# Nanobody substitutions against alkaline shock protein 23

This site on alkaline shock protein 23, from Staphylococcaceae, poses a mixed chemical problem. A helix places hydrophobic side chains beside serine and glutamate, while a neighbouring strand exposes backbone groups. A binder has to cover the nonpolar surface while supplying partners for the polar groups it takes away from water.

All structures and outcomes here are computed rather than measured, so real binding may differ.

Target sequence: MAKSIEHFNPNLGNVEIVPEVISVIASIAVSEVKGVEGVFPDFKNSTLDRLGRKNLTKGIKILTEDNEIIIHVYCALNHTVKVSETALKVQKSIHSALNTMLALTPKQINIHITHIEMAKK

Starting nanobody (VHH) sequence: EVQLVESGGGLVKPGGSLRLSCAASGFTFSGYNMAWFRQAPGKEREFVSKIGILGTIHYADSVKGRFTISRDNAKNSLYLQMNSLRAEDTAVYYCARRDFFNSWWKYIWGQGTLVTVSS

Here is the predicted structure of the unmutated complex.
């Protein structure tokens, strides 16, 4: 479901943002947080991830409910970082990027830590 | 073919300055997070600085306030301005592109440029 931007003049038409754009921006924002080493599909839905590429190809799931945006991030962290502190940084990075680039404020940004990278490569 | 070519290394006295450059080719430079790493003799490669697609900048604590990372997307170039150099900054400096492969973020490295800080 697309999200409309409120600040545009309605006499010029509408501006809508599709979930794929939101997931791309969120993915970029996640990639910029120190200590995030990867993003993964939901373990229980790995086959679905290959079939449902629109919402799951980069470990980012976008849900729309009642014209609200809910974001799920499935990521791996480096073992040297504090999990709760890093998860907050991921939330803040996504929130800032969406606000700056799209003037959107997501209702929730849910961080799922699926892996800890234990060995330095 | 992806290429990262570092330049600007050399011999400099403590307290001096150098500016490193990394010329990128074979890919859309503006679409990637970029970084500098360094490796001193006998040590593991260590993070120096990174600059993201959205302009987010991070520095290792050992270089904060002395080094400045920047990028010029029009010239496909990454830079590292190194001021107030110290002997412990002696290392081979590597330009790196952050890639996404099979759910993981990994770096692709250049060949490196040697920086020697010595009296």
């Amino acid at each position: 479901m697309a999200k409309s931007i409120e600040h545009f003049n309605p006499n010029l038409g509408n501006v809508e943002i599709v979930p794929e754009v939101i997931s791309v921006i969120a993915s970029i924002a996640v990639s910029e947080v120190k200590g995030v080493e990867g993003v993964f599909p939901d373990f229980k839905n790995s086959t679905l991830d290959r079939l449902g590429r629109k919402n799951l190809t980069k470990g980012i799931k976008i849900l729309t409910e009642d014209n609200e945006i809910i974001i799920h991030v499935y990521c791996a962290l480096n073992h040297t970082v504090k999990v709760s502190e890093t998860a907050l940084k991921v939330q803040k990075s996504i929130h800032s990027a969406l606000n700056t680039m799209l003037a959107l404020t997501p209702k929730q940004i849910n961080i799922h830590i699926t892996h800890i990278e234990m060995a330095k490569k | 073919e992806v290429q990262l070519v570092e330049s600007g290394g050399g011999l400099v006295k403590p307290g001096g300055s150098l500016r490193l450059s990394c010329a990128a080719s074979g890919f859309t430079f503006s679409g990637y997070n970029m970084a500098w790493f360094r490796q001193a003799p006998g040590k593991e490669r260590e993070f120096v600085s990174k600059i993201g697609i959205l302009g987010t900048i991070h520095y290792a604590d050992s270089v904060k306030g002395r080094f400045t990372i920047s990028r010029d997307n029009a010239k496909n170039s990454l830079y590292l301005q190194m001021n107030s150099l110290r002997a412990e900054d002696t290392a081979v400096y590597y330009c790196a592109r952050r890639d996404f492969f099979n759910s993981w973020w990994k770096y692709i490295w250049g060949q490196g440029t040697l920086v020697t800080v010595s009296s």

Numbering is sequential along each chain, and substitutions are always in the binder. Initially, its CDR1 and CDR2 loops meet the target helix around Ile28 to Glu32, and CDR3 meets the target strand from Glu37 to Val39. Each design is made from and compared with the incumbent, the best design so far.

## 1. Asn33 to His

Asn33 to His probably impairs binding. In the incumbent, this CDR1 asparagine hydrogen-bonds to the backbone and side chain of target Ser31. The variant cannot be placed reliably, but a bulkier ring may fail to reproduce the amide's geometry. Asn33 stays.

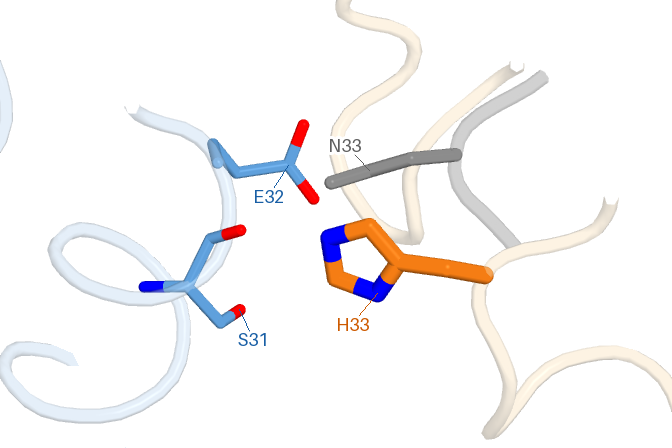
Asn33 to His beside target Ser31 and Glu32, with the old side chain gray, the new one orange and target residues blue. Only one of the repeated predictions is pictured each time, with dashes for its possible hydrogen bonds; the description keeps to bonds found in a majority of the models.

## 2. Asn33 to Phe, Ser103 to Gly, Trp105 to Arg

The model says these substitutions weaken the interface, and they are dropped. They remove the amide that bonds to target Ser31, a CDR3 serine touching target Val39 and Phe40, and an indole lying against target Ser31, Glu37 and Gly38. The new pose is uncertain, and no single substitution can be blamed.

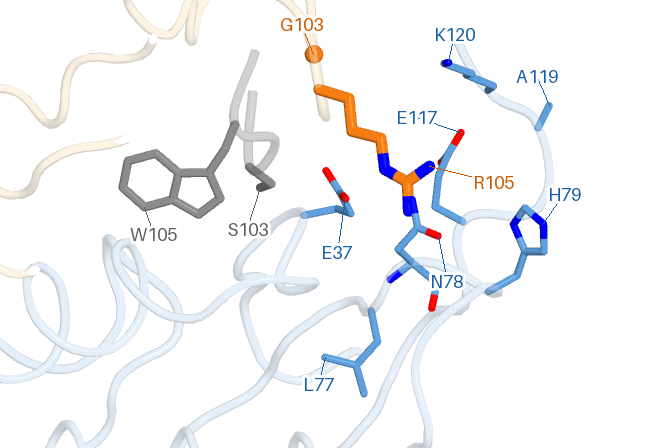
Trp105 to Arg and Ser103 to Gly, overlaid on the incumbent's pose near target Glu37, Glu117 and Lys120.

## 3. Arg98 to Ser

The binder with Arg98 to Ser is a weaker predicted hit than the incumbent, which stands. The CDR3 arginine forms a salt bridge with target Glu37 and hydrogen-bonds to the backbone of target Val36. Serine yields no dependable pose; it may be too short to support this part of the loop.

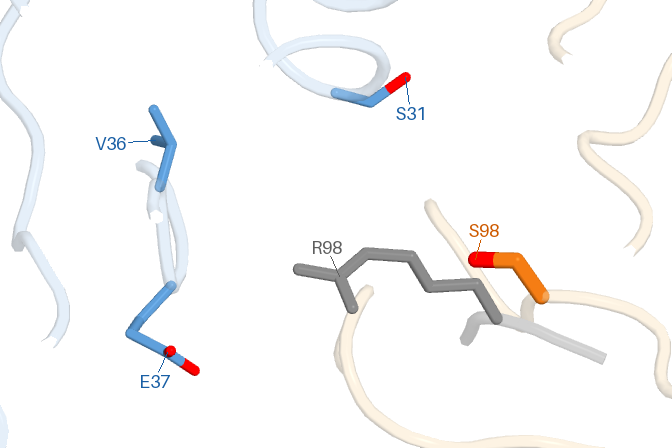
Arg98 to Ser beside target Ser31, Val36 and Glu37.

## 4. Gly52 to Ala, His58 to Tyr, Ser103 to Gly

This combination is expected to impair binding and is not kept. In CDR2, Gly52 grazes target Glu32, while His58 bonds to that residue's backbone and rests against target Lys34. Larger residues could crowd this region, but the pose is unresolved, and their effect cannot be separated from removing the binder's Ser103 side chain.

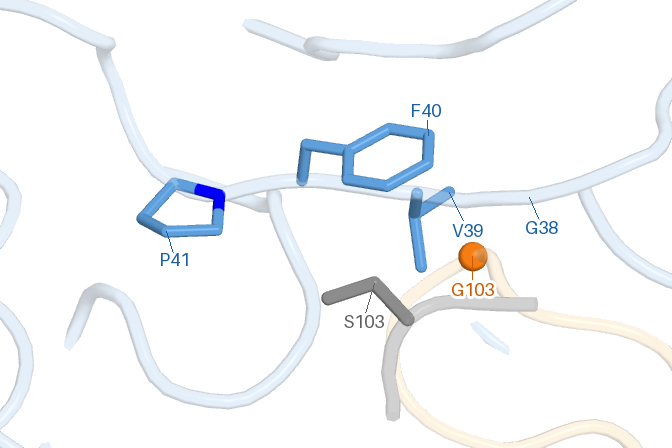
Ser103 to Gly, overlaid on the incumbent's pose near target Gly38, Val39 and Phe40.

## 5. Phe100 to His

The model says Phe100 to His leaves the interface about as strong as before. This CDR3 position trades contact with target Val39 for target Ser31. Binder Trp104 gains contact with target His115, and binder Trp105 with target Val30, while binder Arg98 and Ser103 lose hydrogen bonds to the target backbone. Gains and losses may cancel, and the incumbent stays.

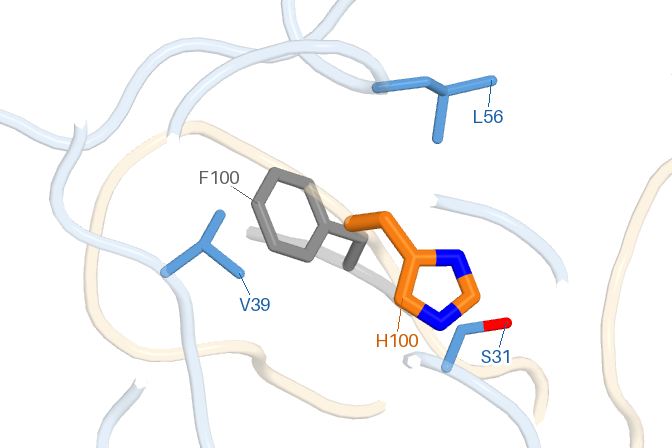
Phe100 to His beside target Ser31, Val39 and Leu56.

## 6. Leu54 to Arg

With Leu54 to Arg, the binder is predicted to be a weaker hit. The CDR2 leucine nestles against target Ile28, Ala29 and Glu32. Although arginine might pair with the glutamate, no convincing pose emerges, suggesting that this spot prefers compact hydrophobic packing. Leu54 is retained.

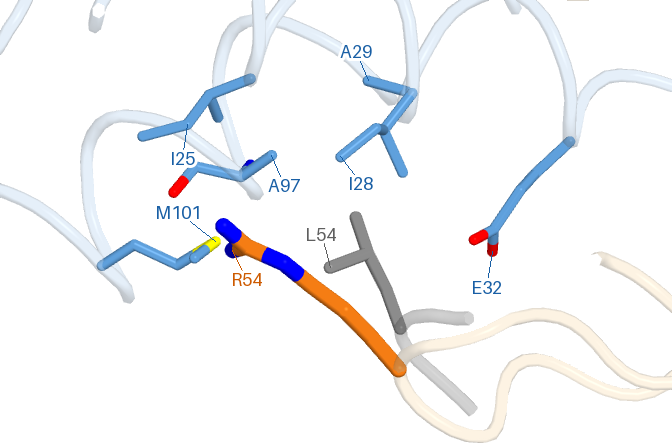
Leu54 to Arg, overlaid on the incumbent's pose near target Ile28, Ala29 and Glu32.

## 7. Ile53 to Phe, Thr56 to Asn, Trp104 to Arg

Together these probably impair binding, so the incumbent stands. In CDR2, Ile53 touches target Ile28 and Thr56 hydrogen-bonds to target Glu32. In CDR3, Trp104 spans target Glu37, Phe40, Ala76 and Glu117. Both halves of the interface change shape at once, and without a trustworthy pose the cause remains open.

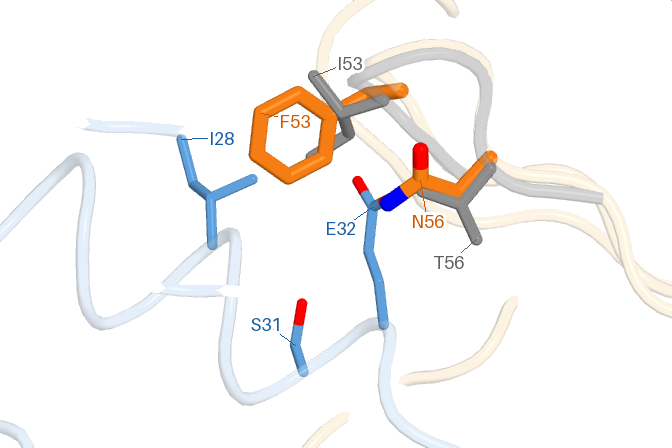
Ile53 to Phe and Thr56 to Asn, overlaid on the incumbent's pose near target Ile28, Ser31 and Glu32.

## 8. Arg98 to Gln

The model says Arg98 to Gln strengthens the interface, making this design the incumbent. Glutamine gives up the bonds to target Glu37 and Val36 and only brushes target Ser31. However, binder Lys50 now bonds to the backbone of target Ser31, the backbone of binder Thr56 bonds to target Glu32, and binder Phe100 shifts from target Val39 to Ser31. A neutral, medium-length side chain may let the loops settle against the helix while filling space that serine leaves empty.

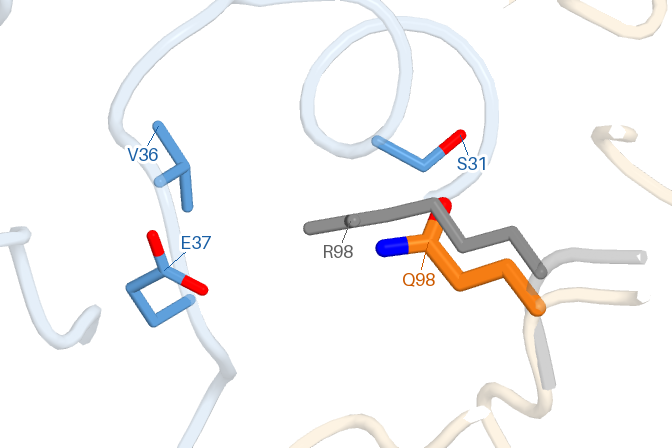
Arg98 to Gln beside target Ser31, Val36 and Glu37.

## 9. Gly55 to Val

The binder with Gly55 to Val is a far weaker predicted hit and is set aside. This CDR2 glycine makes only glancing contact with target Glu32, and the variant has no reliable placement, so contacts do not explain the loss. The loop may need a backbone conformation that branched valine resists.

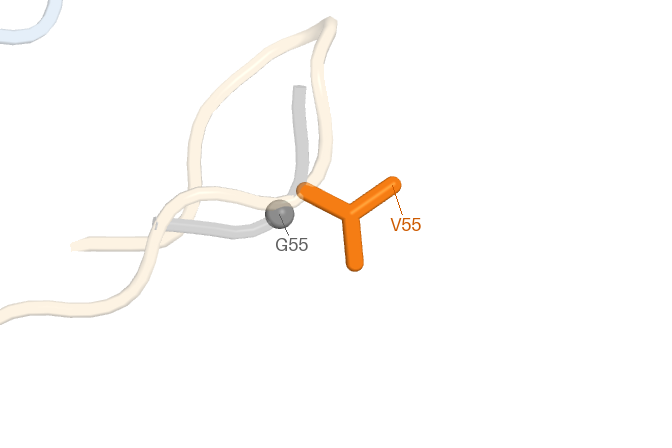
Gly55 to Val, with no target residue close enough to be drawn.

## 10. Gly31 to Ser, Asn33 to Tyr, His58 to Asp

These substitutions are expected to impair binding severely, and none is kept. Binder Gly31 has no consistent contact to lose, but tyrosine replaces the amide serving target Ser31, and aspartate could bring negative charge near target Glu32. Either might contribute, though the variant's pose is too uncertain to tell.

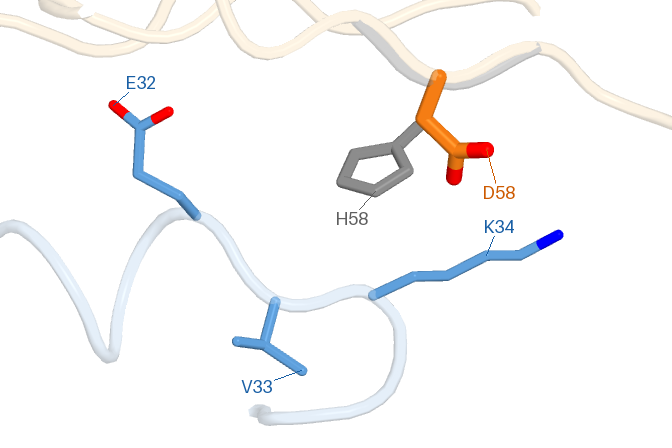
His58 to Asp, overlaid on the incumbent's pose near target Glu32, Val33 and Lys34.

## 11. Phe100 to Leu

According to the model, Phe100 to Leu strengthens the interface, and it joins Gln98 in the incumbent. Both side chains lie against target Ser31, so the contacts offer no explanation. The smaller, more flexible leucine may simply fit more easily.

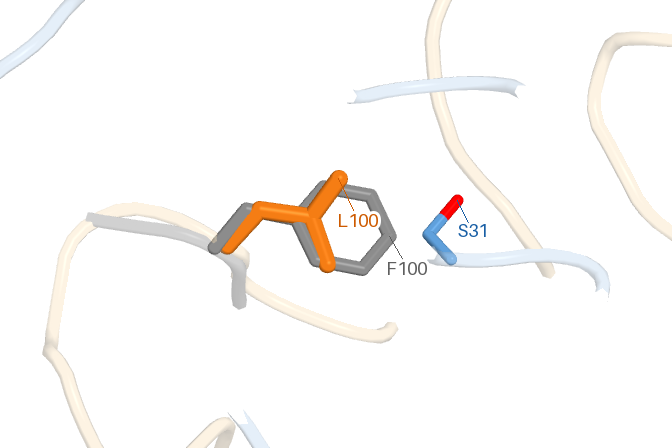
Phe100 to Leu beside target Ser31.

## 12. Phe101 to Ile, Ser103 to Gly, Trp105 to Tyr

The binder with these CDR3 substitutions is a stronger predicted hit, and all are carried forward. Ile101 loses the bond that Phe101's backbone makes to target Lys58. Gly103 keeps only the backbone pairing with target Val39. Tyr105 releases target Val30 and Val39 but still covers target Ser31, Val36, Glu37 and Gly38, preserving the backbone pairing with Glu37.

Meanwhile, binder Leu100 moves from target Ser31 to Val39, and binder Leu54 picks up target Ala29. Smaller side chains may let the loop seat better, but the credit belongs to the combination.

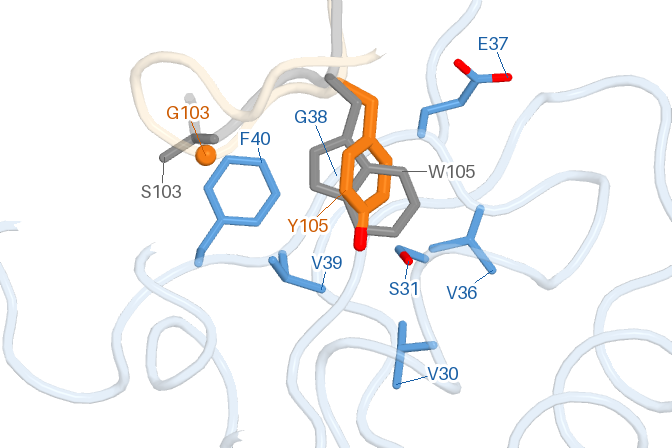
Trp105 to Tyr and Ser103 to Gly beside target Ser31, Glu37, Gly38 and Val39.

## 13. Gly103 to Ser

Gly103 to Ser probably makes no difference to binding. Serine keeps the backbone pairing with target Val39, adds hydrogen bonds to that backbone and to target Lys58, and touches target Phe40. These additions bring no evident benefit, suggesting that the main chain does the work here. Gly103 stays.

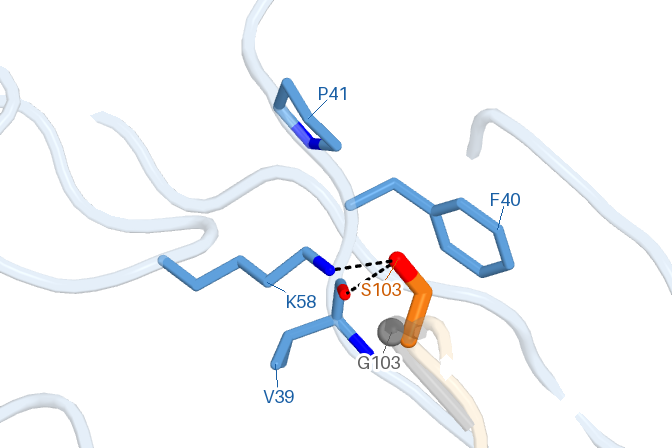
Gly103 to Ser beside target Val39, Phe40 and Lys58.

## 14. Ile53 to Val

The model says Ile53 to Val leaves the interface intact, with similar strength. Both residues touch target Ile28 and bond through their backbone to target Glu32, so isoleucine's extra carbon appears dispensable. The incumbent keeps Ile53.

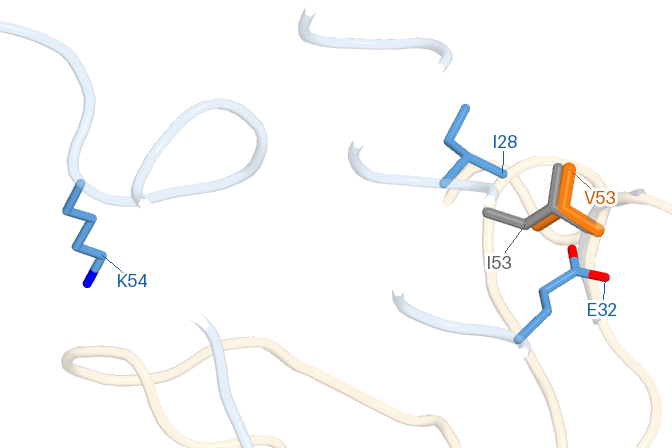
Ile53 to Val beside target Ile28, Glu32 and Lys54.

## 15. Asn33 to Gln, Ile53 to Phe, Leu54 to His

This design is predicted to be a far weaker hit than the incumbent and is dropped. It lengthens the amide that bonds to target Ser31 and puts rings where aliphatic side chains meet target Ile28 and Ala29. A poorer fit to the helix is plausible, but no clear pose shows which substitution matters.

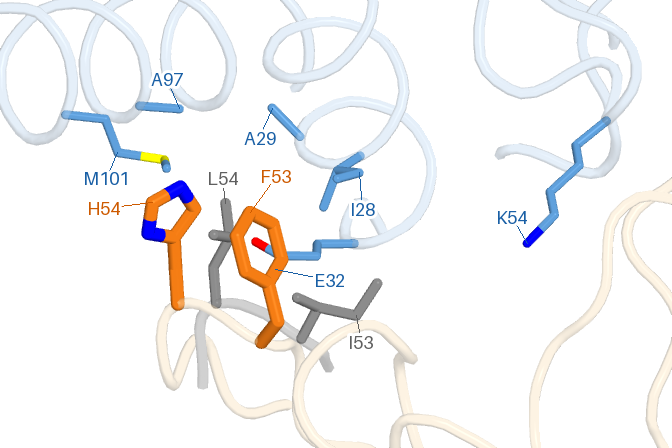
Leu54 to His and Ile53 to Phe, overlaid on the incumbent's pose near target Ile28, Ala29 and Glu32.

## 16. Gly31 to Trp, Tyr32 to Gln, Gln98 to Thr

This set is expected to impair binding greatly, leaving the incumbent in place. In CDR1, Trp31 gains contact with target Met101, while position 32 still has no lasting partner. Thr98, like glutamine, only skims target Ser31.

Elsewhere, binder Asn33 and Lys50 lose their bonds to the backbone of target Ser31, with Asn33 now reaching target Glu32 and the backbone of target Ile28. Binder Leu54 leaves target Ile28 for Ala97. The substitutions together appear to shift the binder unfavorably along the helix.

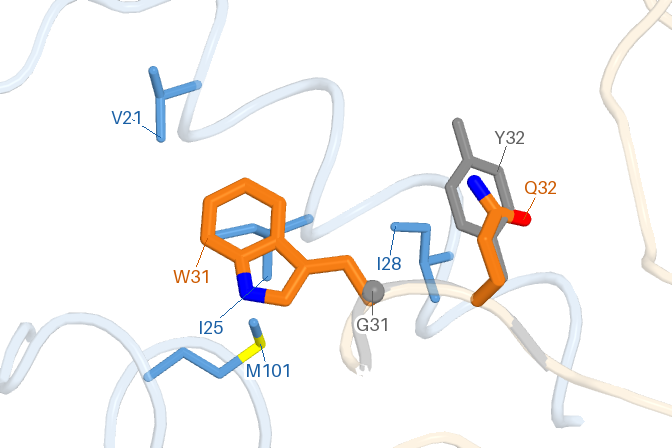
Gly31 to Trp and Tyr32 to Gln near target Ile25, Ile28 and Met101, with the incumbent overlaid on the new pose.

## The best design

Design 12 is the best of the series, with a confidently modelled interface and far better predicted binding than the start. It carries Arg98 to Gln, Phe100 to Leu, Phe101 to Ile, Ser103 to Gly and Trp105 to Tyr.

Final sequence: EVQLVESGGGLVKPGGSLRLSCAASGFTFSGYNMAWFRQAPGKEREFVSKIGILGTIHYADSVKGRFTISRDNAKNSLYLQMNSLRAEDTAVYYCARQDLINGWYKYIWGQGTLVTVSS

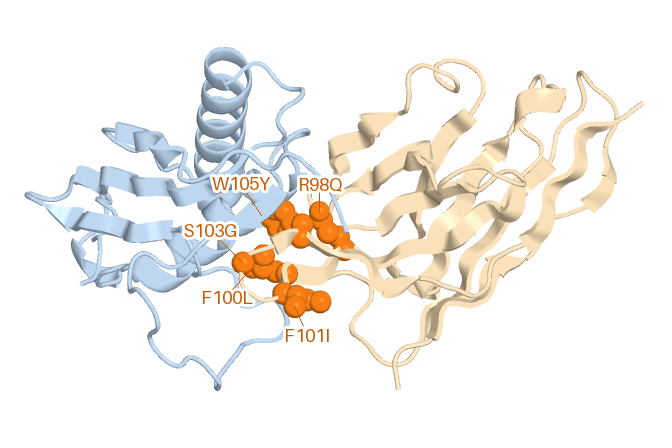
The final complex, with the target pale blue, the binder pale orange and side chains that differ from the start as orange spheres.

## What this target wants

At the helix, the predictions favor closely fitted polar groups beside aliphatic packing. Binder Asn33 and Lys50 hydrogen-bond to target Ser31, and binder Thr56 and His58 to target Glu32. Isoleucine or valine at binder position 53 and leucine at 54 cover the patch around target Ile28, with glycine preferred at binder position 55.

At the strand, they favor backbone pairing from binder positions 103 and 105, with glycine or serine at 103. The binder's aromatic Trp104 and Tyr105 supply broad packing, although neither is tested alone. Leucine is preferred at binder position 100, and glutamine at 98 outranks both short serine and salt-bridging arginine.

The predictions disfavor histidine at binder position 33, arginine at 54 and valine at 55. Combinations that enlarge Asn33 or put arginine at 104 or 105 also fare poorly. Overall, how well the loops fit appears to matter more than adding contacts.